Substitutions in an antibody Fv against an AraC/XylS-type domain

The target, an HTH araC/xylS-type domain-containing protein from Thalassolituus oleivorans, possibly one domain of it: MKFKQEEHSLQLALRLLQQGDLTVNDIAMRCGYQDIASFRAAFKRWTGMLPTQHRASYLSISADQM

The starting Fv: VH: QVQLVQSGAEVKKPGSSVKVSCKASGGSFRLYAASWVRQAPGQGLEWMGGILPIVGETNYAQKFQGRVTITADESTSTAYMELSSLRSEDTAVYYCARFNDPPPSSGNDSDLNAIIWGQGTTVTVSS VL: QSALTQPASVSASPGQSITISCTGTSSDVGILDNISWYQQHPGKAPKLLIFDVSKRPSGVSHRFSGSKSGNTASLTISGLQAEDEADYYCSSGPILVNAVFGTGTKVTVL

Backbone model:
Amino acid sequence: MKFKQEEHSLQLALRLLQQGDLTVNDIAMRCGYQDIASFRAAFKRWTGMLPTQHRASYLSISADQM
Amino acid sequence: QVQLVQSGAEVKKPGSSVKVSCKASGGSFRLYAASWVRQAPGQGLEWMGGILPIVGETNYAQKFQGRVTITADESTSTAYMELSSLRSEDTAVYYCARFNDPPPSSGNDSDLNAIIWGQGTTVTVSS
Amino acid sequence: QSALTQPASVSASPGQSITISCTGTSSDVGILDNISWYQQHPGKAPKLLIFDVSKRPSGVSHRFSGSKSGNTASLTISGLQAEDEADYYCSSGPILVNAVFGTGTKVTVL
């Protein structure tokens, strides 16, 4: 089903972004996207943010623990 | 196509709490982030916080930290915002908002960030 | 700064162009590309007009355009029409994470 596949992709993307080990392009490929623009568009549609913006918010949340 | 329907108006006394609901119809509830924005009479818009339901991740404006709780119930496709320790300055219209479910589009980002708003919920705090 | 600064009101005659400014700091306007503009008619929920500084969602008239220079974002309404009479708000940041709204501008069509 389309929504179940998209939910899986979003969960995977969020996990990989939080880990910080992969580039956004690598994450897009692991989520089954052939191009980064399509992944960025979908991720922003779901979360309201680009993947890089969301990764930066994790860093801000983590820095909050100073 | 997606609609956001909010709970009805409420009148509250200072010191009490209010919990406003926002039910999504159509599309996937879990997939899309939702936010809460309020507007006091004759005033501007004020962001309160948001939630990403698929993982339960929340973020709150510093002003409301400690008084606001945003939750989501997947079984009813409903988000909630609860504001505690109400004061007269909390009198406002409370809106939920989220991004819509656009048609599939490969590589085209011109239709991103189309935002759907609920109809608003008036909360009046008076002694 | 807890809010972005906008003029309180702007007025013009039908057919004219107006520009609404939205000024913040370098951290909330200058270096960020998450700048949006909303239109709100009385008693209605806000409507998104512009996102990412200058992009229009489908269905929004090309009469609305956005730009940014330094710490100031701008919304331009060309060919002003009666239905453009409304309140306009800019915002900075993603709406989920930490959006900061402008003070709002009332547009009056004379």
């Amino acid at each position: 089903m389309k929504f179940k596949q998209e939910e899986h992709s979003l969960q995977l993307a969020l996990r990989l972004l939080q880990q910080g080990d992969l580039t956004v392009n690598d994450i897009a490929m692991r989520c089954g996207y052939q191009d980064i623009a399509s992944f960025r568009a979908a991720f922003k549609r779901w979360t309201g943010m680009l993947p890089t913006q969301h990764r930066a918010s994790y860093l801000s949340i983590s820095a909050d623990q100073m | 196509q997606v609609q956001l329907v909010q709970s009805g108006a409420e009148v509250k006394k200072p010191g009490s709490s209010v919990k406003v609901s926002c039910k999504a119809s159509g599309g996937s509830f879990r997939l899309y982030a939702a936010s809460w924005v309020r507007q006091a009479p004759g005033q501007g818009l004020e962001w309160m916080g948001g939630i990403l339901p698929i993982v339960g991740e929340t973020n709150y404006a510093q002003k409301f930290q400690g008084r606001v709780t945003i939750t989501a119930d997947e079984s009813t496709s409903t988000a909630y915002m609860e504001l505690s320790s109400l004061r007269s300055e909390d009198t406002a219209v409370y809106y939920c908002a989220r991004f819509n479910d656009p048609p599939p589009s490969s590589g085209n980002d011109s239709d991103l960030n189309a935002i759907i708003w609920g109809q608003g919920t008036t909360v009046t705090v008076s002694s | 700064q807890s809010a972005l600064t906008q003029p309180a009101s702007v007025s013009a005659s039908p057919g004219q162009s107006i520009t609404i400014s939205c000024t913040g700091t370098s951290s909330d306007v200058g270096i960020l590309d998450n700048i949006s503009w909303y239109q709100q008619h009385p008693g209605k929920a806000p409507k998104l007009l512009i996102f990412d500084v200058s992009k229009r969602p489908s269905g929004v008239s090309h009469r609305f355009s956005g730009s940014k220079s330094g710490n100031t974002a701008s919304l331009t309404i060309s060919g002003l029409q009666a239905e453009d009479e409304a309140d306009y708000y800019c915002s900075s940041g993603p709406i989920l994470v930490n959006a900061v709204f402008g003070t709002g501008t009332k547009v009056t069509v004379l």

The site takes in a helical face from F3 to L14, the helical stretch K44 to T47, loop residues G48 and M49, and helical positions from Q53 to Y58. Numbering is sequential along each chain. Binder residues always carry VH or VL, and unprefixed residues are the target's.

Every structure and binding outcome here is a computer prediction, with nothing measured. Each step modifies the current lead, initially the starting Fv, and is compared with it.

Problem 1. What does VH F99K, in CDR-H3, do?

Solution. Predicted binding is essentially unchanged, so the lead stays. The phenylalanine lies against G48, whereas the lysine only grazes K44 and R45. VL P94 picks up G48, perhaps compensating, while VH P102 loses R45 and VH N113 loses K44.

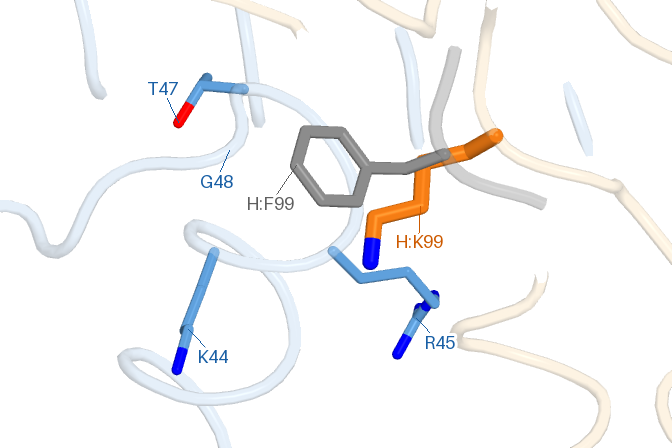
VH F99K beside K44, R45, T47 and G48, with the old side chain gray, the new one orange and target residues blue. Here and below, any dashes link polar atoms that lie close in one sampled model; the text follows the consensus of the predictions, so the two can differ.

Problem 2. How do VH L31S in CDR-H1 and VH I54D in CDR-H2 fare together?

Solution. The variant is predicted to bind worse and is dropped. The leucine contacts E6, E7, L10 and W46, and the isoleucine E7, L10 and Q11. With both replaced, the Fv cannot be placed reliably. Small polar groups probably cover this surface poorly, and aspartate may repel E7, but the two effects cannot be separated.

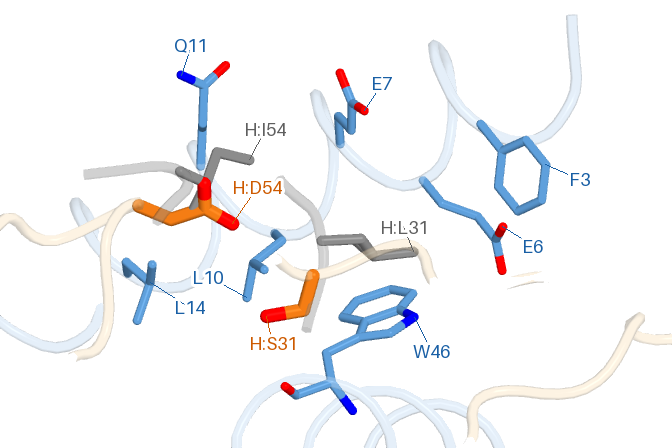
VH L31S and VH I54D, overlaid on the earlier pose, near E7, L10, Q11 and W46.

Problem 3. What happens with VH I54K?

Solution. Predicted binding is reduced, and the lead stands. Lysine might in principle pair with E7, yet no dependable complex emerges. The likely lesson is that isoleucine's branched hydrocarbon, set against L10, matters more here than a complementary charge.

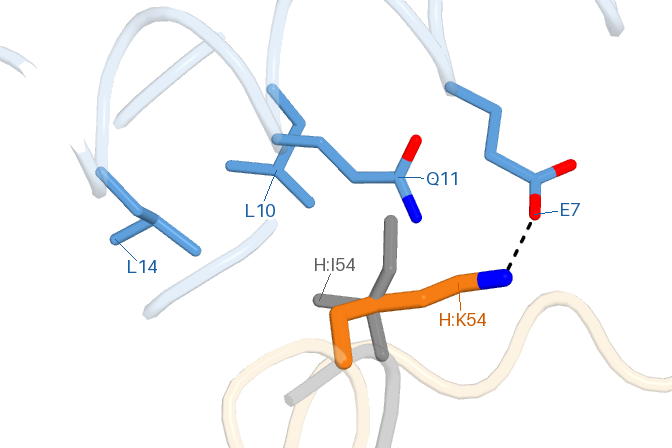
VH I54K with E7, L10, Q11 and L14.

Problem 4. What is the effect of VL D52T, in CDR-L2?

Solution. It is predicted to be harmful and is not kept. The aspartate forms a salt bridge with K44, which neutral threonine cannot reproduce. The variant's placement is uncertain, suggesting that this charge pair helps anchor the light chain.

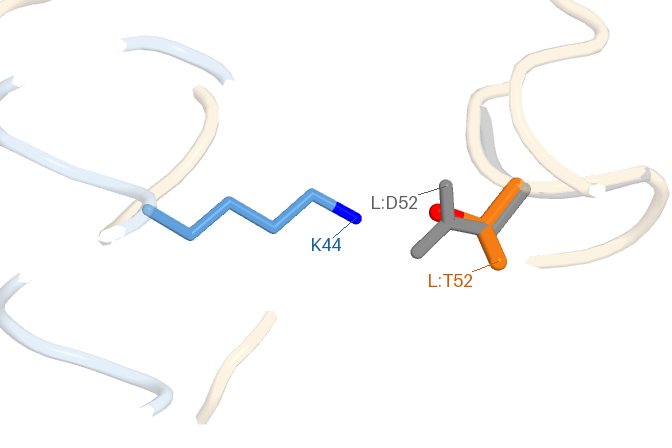
VL D52T, overlaid on the earlier pose, near K44.

Problem 5. How does VH R30P, in CDR-H1, compare?

Solution. This Fv is predicted to bind worse, leaving the lead in place. The arginine rests against E7 and forms a salt bridge with it, while the proline variant has no trustworthy binding geometry. Either the lost charge or a constrained backbone could be responsible.

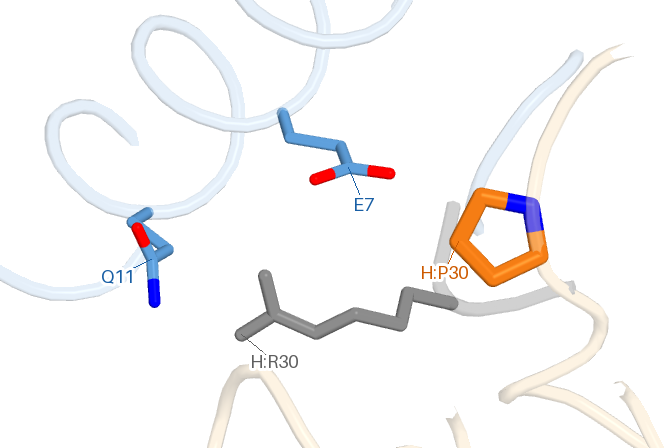
VH R30P, overlaid on the earlier pose, near E7 and Q11.

Problem 6. What follows from VL V97K, in CDR-L3?

Solution. Predicted binding is improved, and this becomes the current lead. Valine contacts M49, and the longer lysine keeps that contact while reaching S57. VL N34 also gains a hydrogen bond to the G48 backbone, although VH P102 loses R45 and VH N113 loses K44. The added reach plausibly suits this spot, where a nonpolar residue neighbors a polar one.

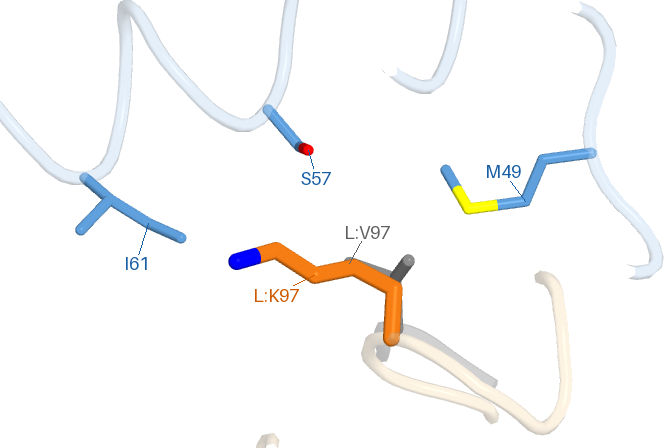
VL V97K with M49, S57 and I61.

Problem 7. What does VH A33V, in CDR-H1, do?

Solution. The substitution is predicted to be harmful and is discarded. Both residues contact T47 and make a backbone-to-backbone hydrogen bond with W46, so the local contacts do not explain the result. The bond from VL N34 to G48 disappears, perhaps because extra bulk at such close range shifts the fit.

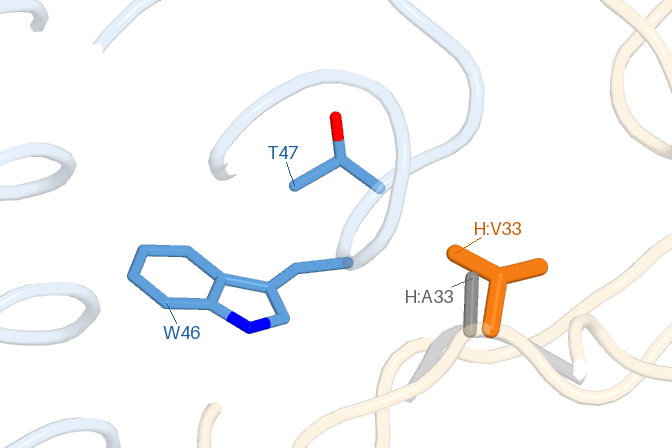
VH A33V against W46 and T47.

Problem 8. How does VL L96V, in CDR-L3, fare?

Solution. It is predicted to be harmless but no real gain, so the leucine stays. Leucine brushes T47, M49 and H54, and valine only T47 and M49. VH E57 gains contact with H54 and a hydrogen bond to Y58, and VH D101 meets F3, while VL N34 loses its bond to G48. These shifts may cancel out.

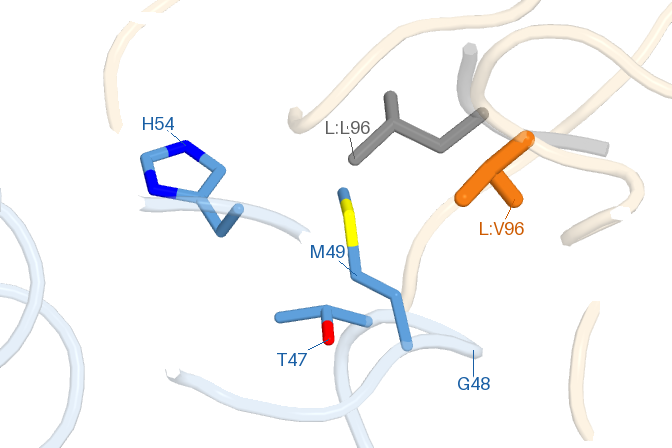
VL L96V near T47, G48, M49 and H54.

Problem 9. What is the effect of VH N59P, in CDR-H2?

Solution. Predicted binding is sharply reduced, and the lead is retained. The asparagine has no persistent target contact, yet the proline variant cannot be positioned with confidence. Proline lacks a backbone NH and may distort the segment supporting CDR-H2.

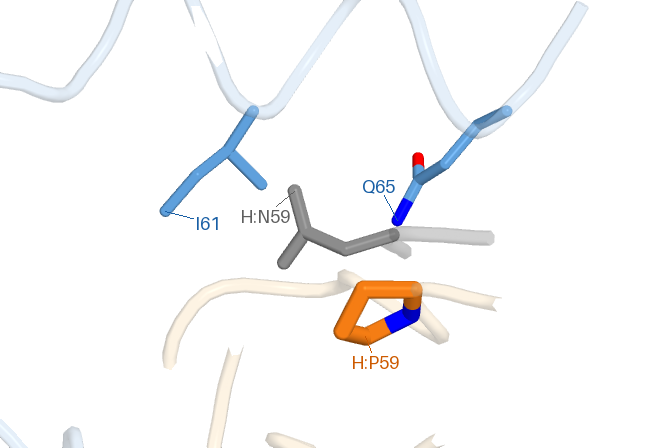
VH N59P with I61 and Q65.

Problem 10. What happens when VH G27E, in CDR-H1, is combined with VH F99K?

Solution. The pair is predicted to bind far better, and both enter the current lead. Glycine only skims F3, whereas glutamate settles against it, presumably through its methylene groups. Phenylalanine's contacts with T47 and G48 give way to lysine's with R45 and G48. VL L96 now presses on M49, and VH S28 loses a hydrogen bond to E7. VH F99K alone was neutral in step 1, which hints at the glutamate or the combination, but that was an earlier lead and VH G27E is never tested alone.

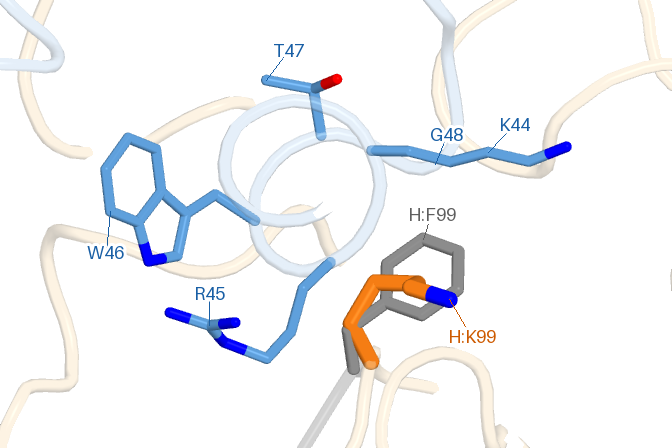
VH F99K, one of this step's substitutions, beside R45, T47 and G48.

Problem 11. How does VH V55L, in CDR-H2, compare?

Solution. It is predicted to be very harmful and is set aside. Valine sits against L14, and with leucine the model finds no convincing arrangement. Both are hydrophobic, so the longer, differently branched side chain probably fits this spot poorly.

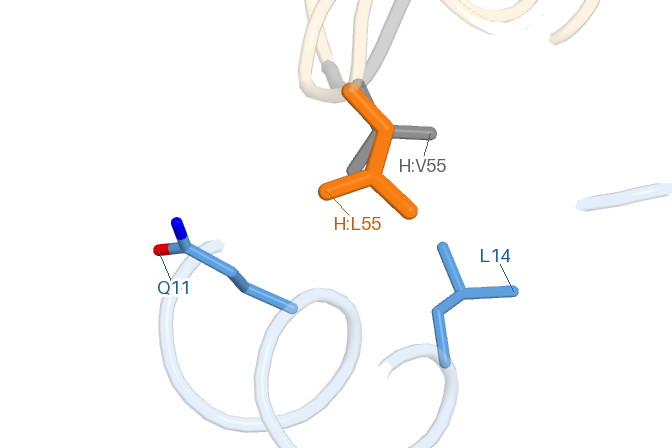
VH V55L near Q11 and L14.

Problem 12. What do VH E27G and VH K99P do together?

Solution. Predicted binding is greatly reduced, so the lead keeps its glutamate and lysine. Glycine again only skims F3, and proline trades firm contact with R45 and G48 for a light touch on R45 and W46. VL N34 loses its G48 bond, while VH S28 regains its bond to E7 and VL K97 regains M49. Poorer coverage at either substituted position, or an altered CDR-H3 backbone, could account for the drop.

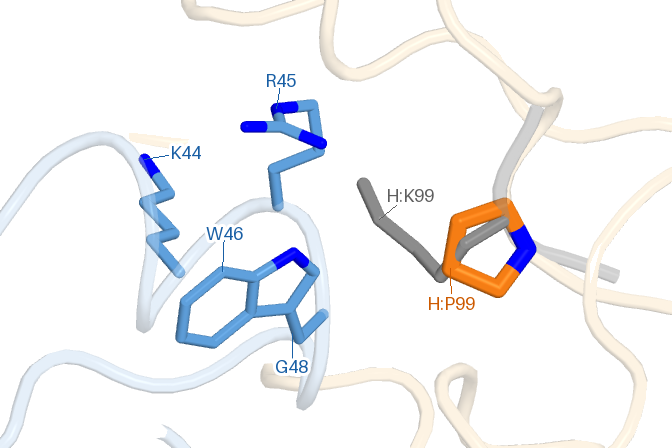
VH K99P, one of this step's substitutions, near R45, W46 and G48.

Problem 13. What follows from VL A99M, in CDR-L3?

Solution. The Fv is predicted to bind better and becomes the current lead. Neither residue makes lasting contact with the target, so the contacts offer no explanation. Methionine might steady the loop by filling space within the Fv.

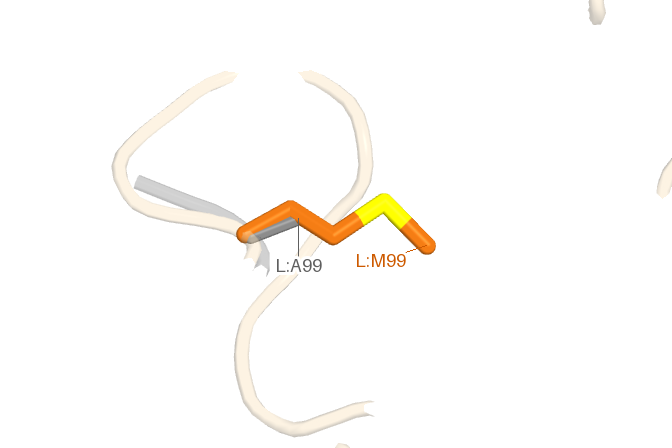
VL A99M, with no target residue close enough to be drawn.

Problem 14. How do VH I54Y and VH L112P, the latter in CDR-H3, fare together?

Solution. This variant is predicted to bind much worse and is not carried forward. Tyrosine keeps isoleucine's contacts with E7 and Q11 but loses L10, while proline contacts R45 as leucine does. VH L52 loses L14, though VH V55 gains Q11 and VL P94 gains G48. Weaker coverage of the target's leucines would agree with steps 2 and 3, but the proline may also contribute.

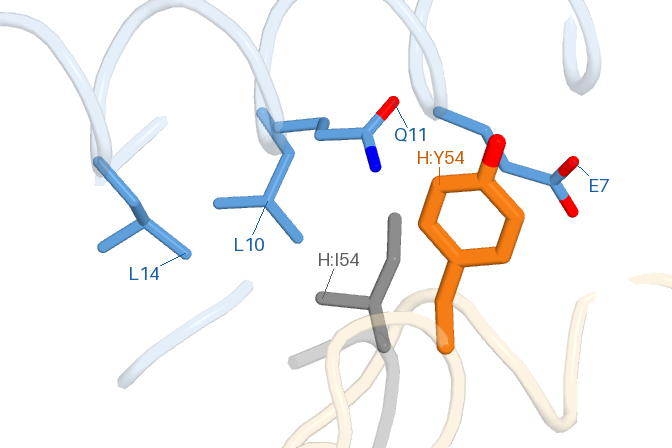
VH I54Y, one of this step's substitutions, with E7, L10, Q11 and L14.

Problem 15. What does VH T58A, in CDR-H2, do?

Solution. Predicted binding is strongly reduced, and the threonine stays. Neither residue touches the target consistently, leaving the result unexplained by contacts. As in step 9, support for CDR-H2 may be at stake.

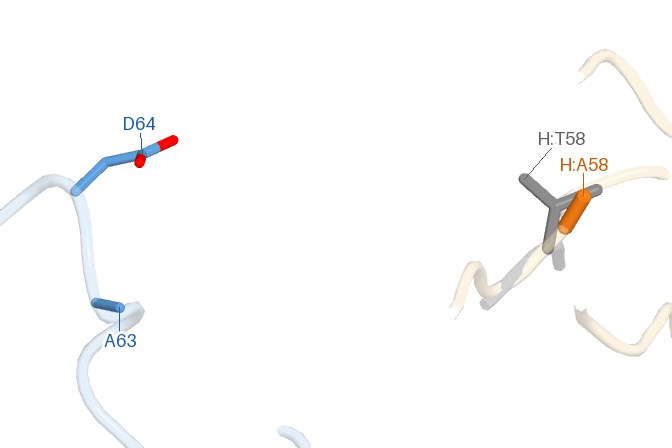
VH T58A with A63 and D64.

The best design overall carries VH G27E, VH F99K, VL V97K and VL A99M. It has a confidently modelled interface and is predicted to bind far better than the start.

Its sequence: VH: QVQLVQSGAEVKKPGSSVKVSCKASGESFRLYAASWVRQAPGQGLEWMGGILPIVGETNYAQKFQGRVTITADESTSTAYMELSSLRSEDTAVYYCARKNDPPPSSGNDSDLNAIIWGQGTTVTVSS VL: QSALTQPASVSASPGQSITISCTGTSSDVGILDNISWYQQHPGKAPKLLIFDVSKRPSGVSHRFSGSKSGNTASLTISGLQAEDEADYYCSSGPILKNMVFGTGTKVTVL

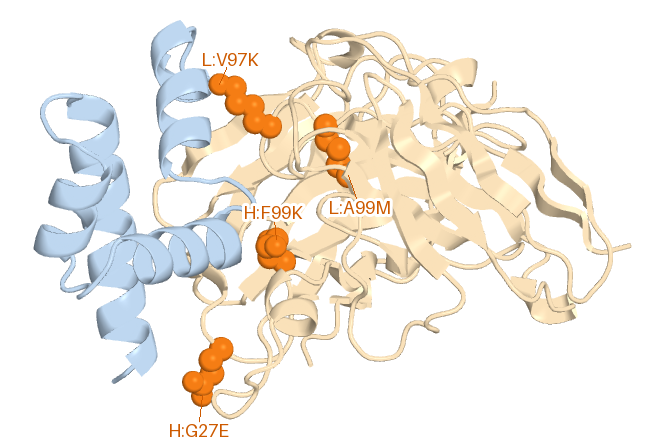
The final complex, with the target pale blue, the binder pale orange and side chains that differ from the start as orange spheres.

For this target, the predictions favor closely fitted hydrophobic side chains over L10, L14 and W46, supplied by VH L31, VH L52, VH I54 and VH V55. They favor opposite charges at E7 and K44, from VH R30 and VL D52, and a small VH A33 where its backbone bonds to W46. Long side chains with polar tips suit the remaining patches: VL K97 reaches S57 and hydrogen-bonds to its backbone, while VH E27 on F3 and VH K99 on R45 and G48 are favored as a pair. Away from the target, methionine is preferred at VL 99, and VH T58 and VH N59 are best retained.

The predictions argue against charge at VH 54, extra bulk at VH 33 or VH 55, removing either salt bridge, and proline at VH 30 or VH 59.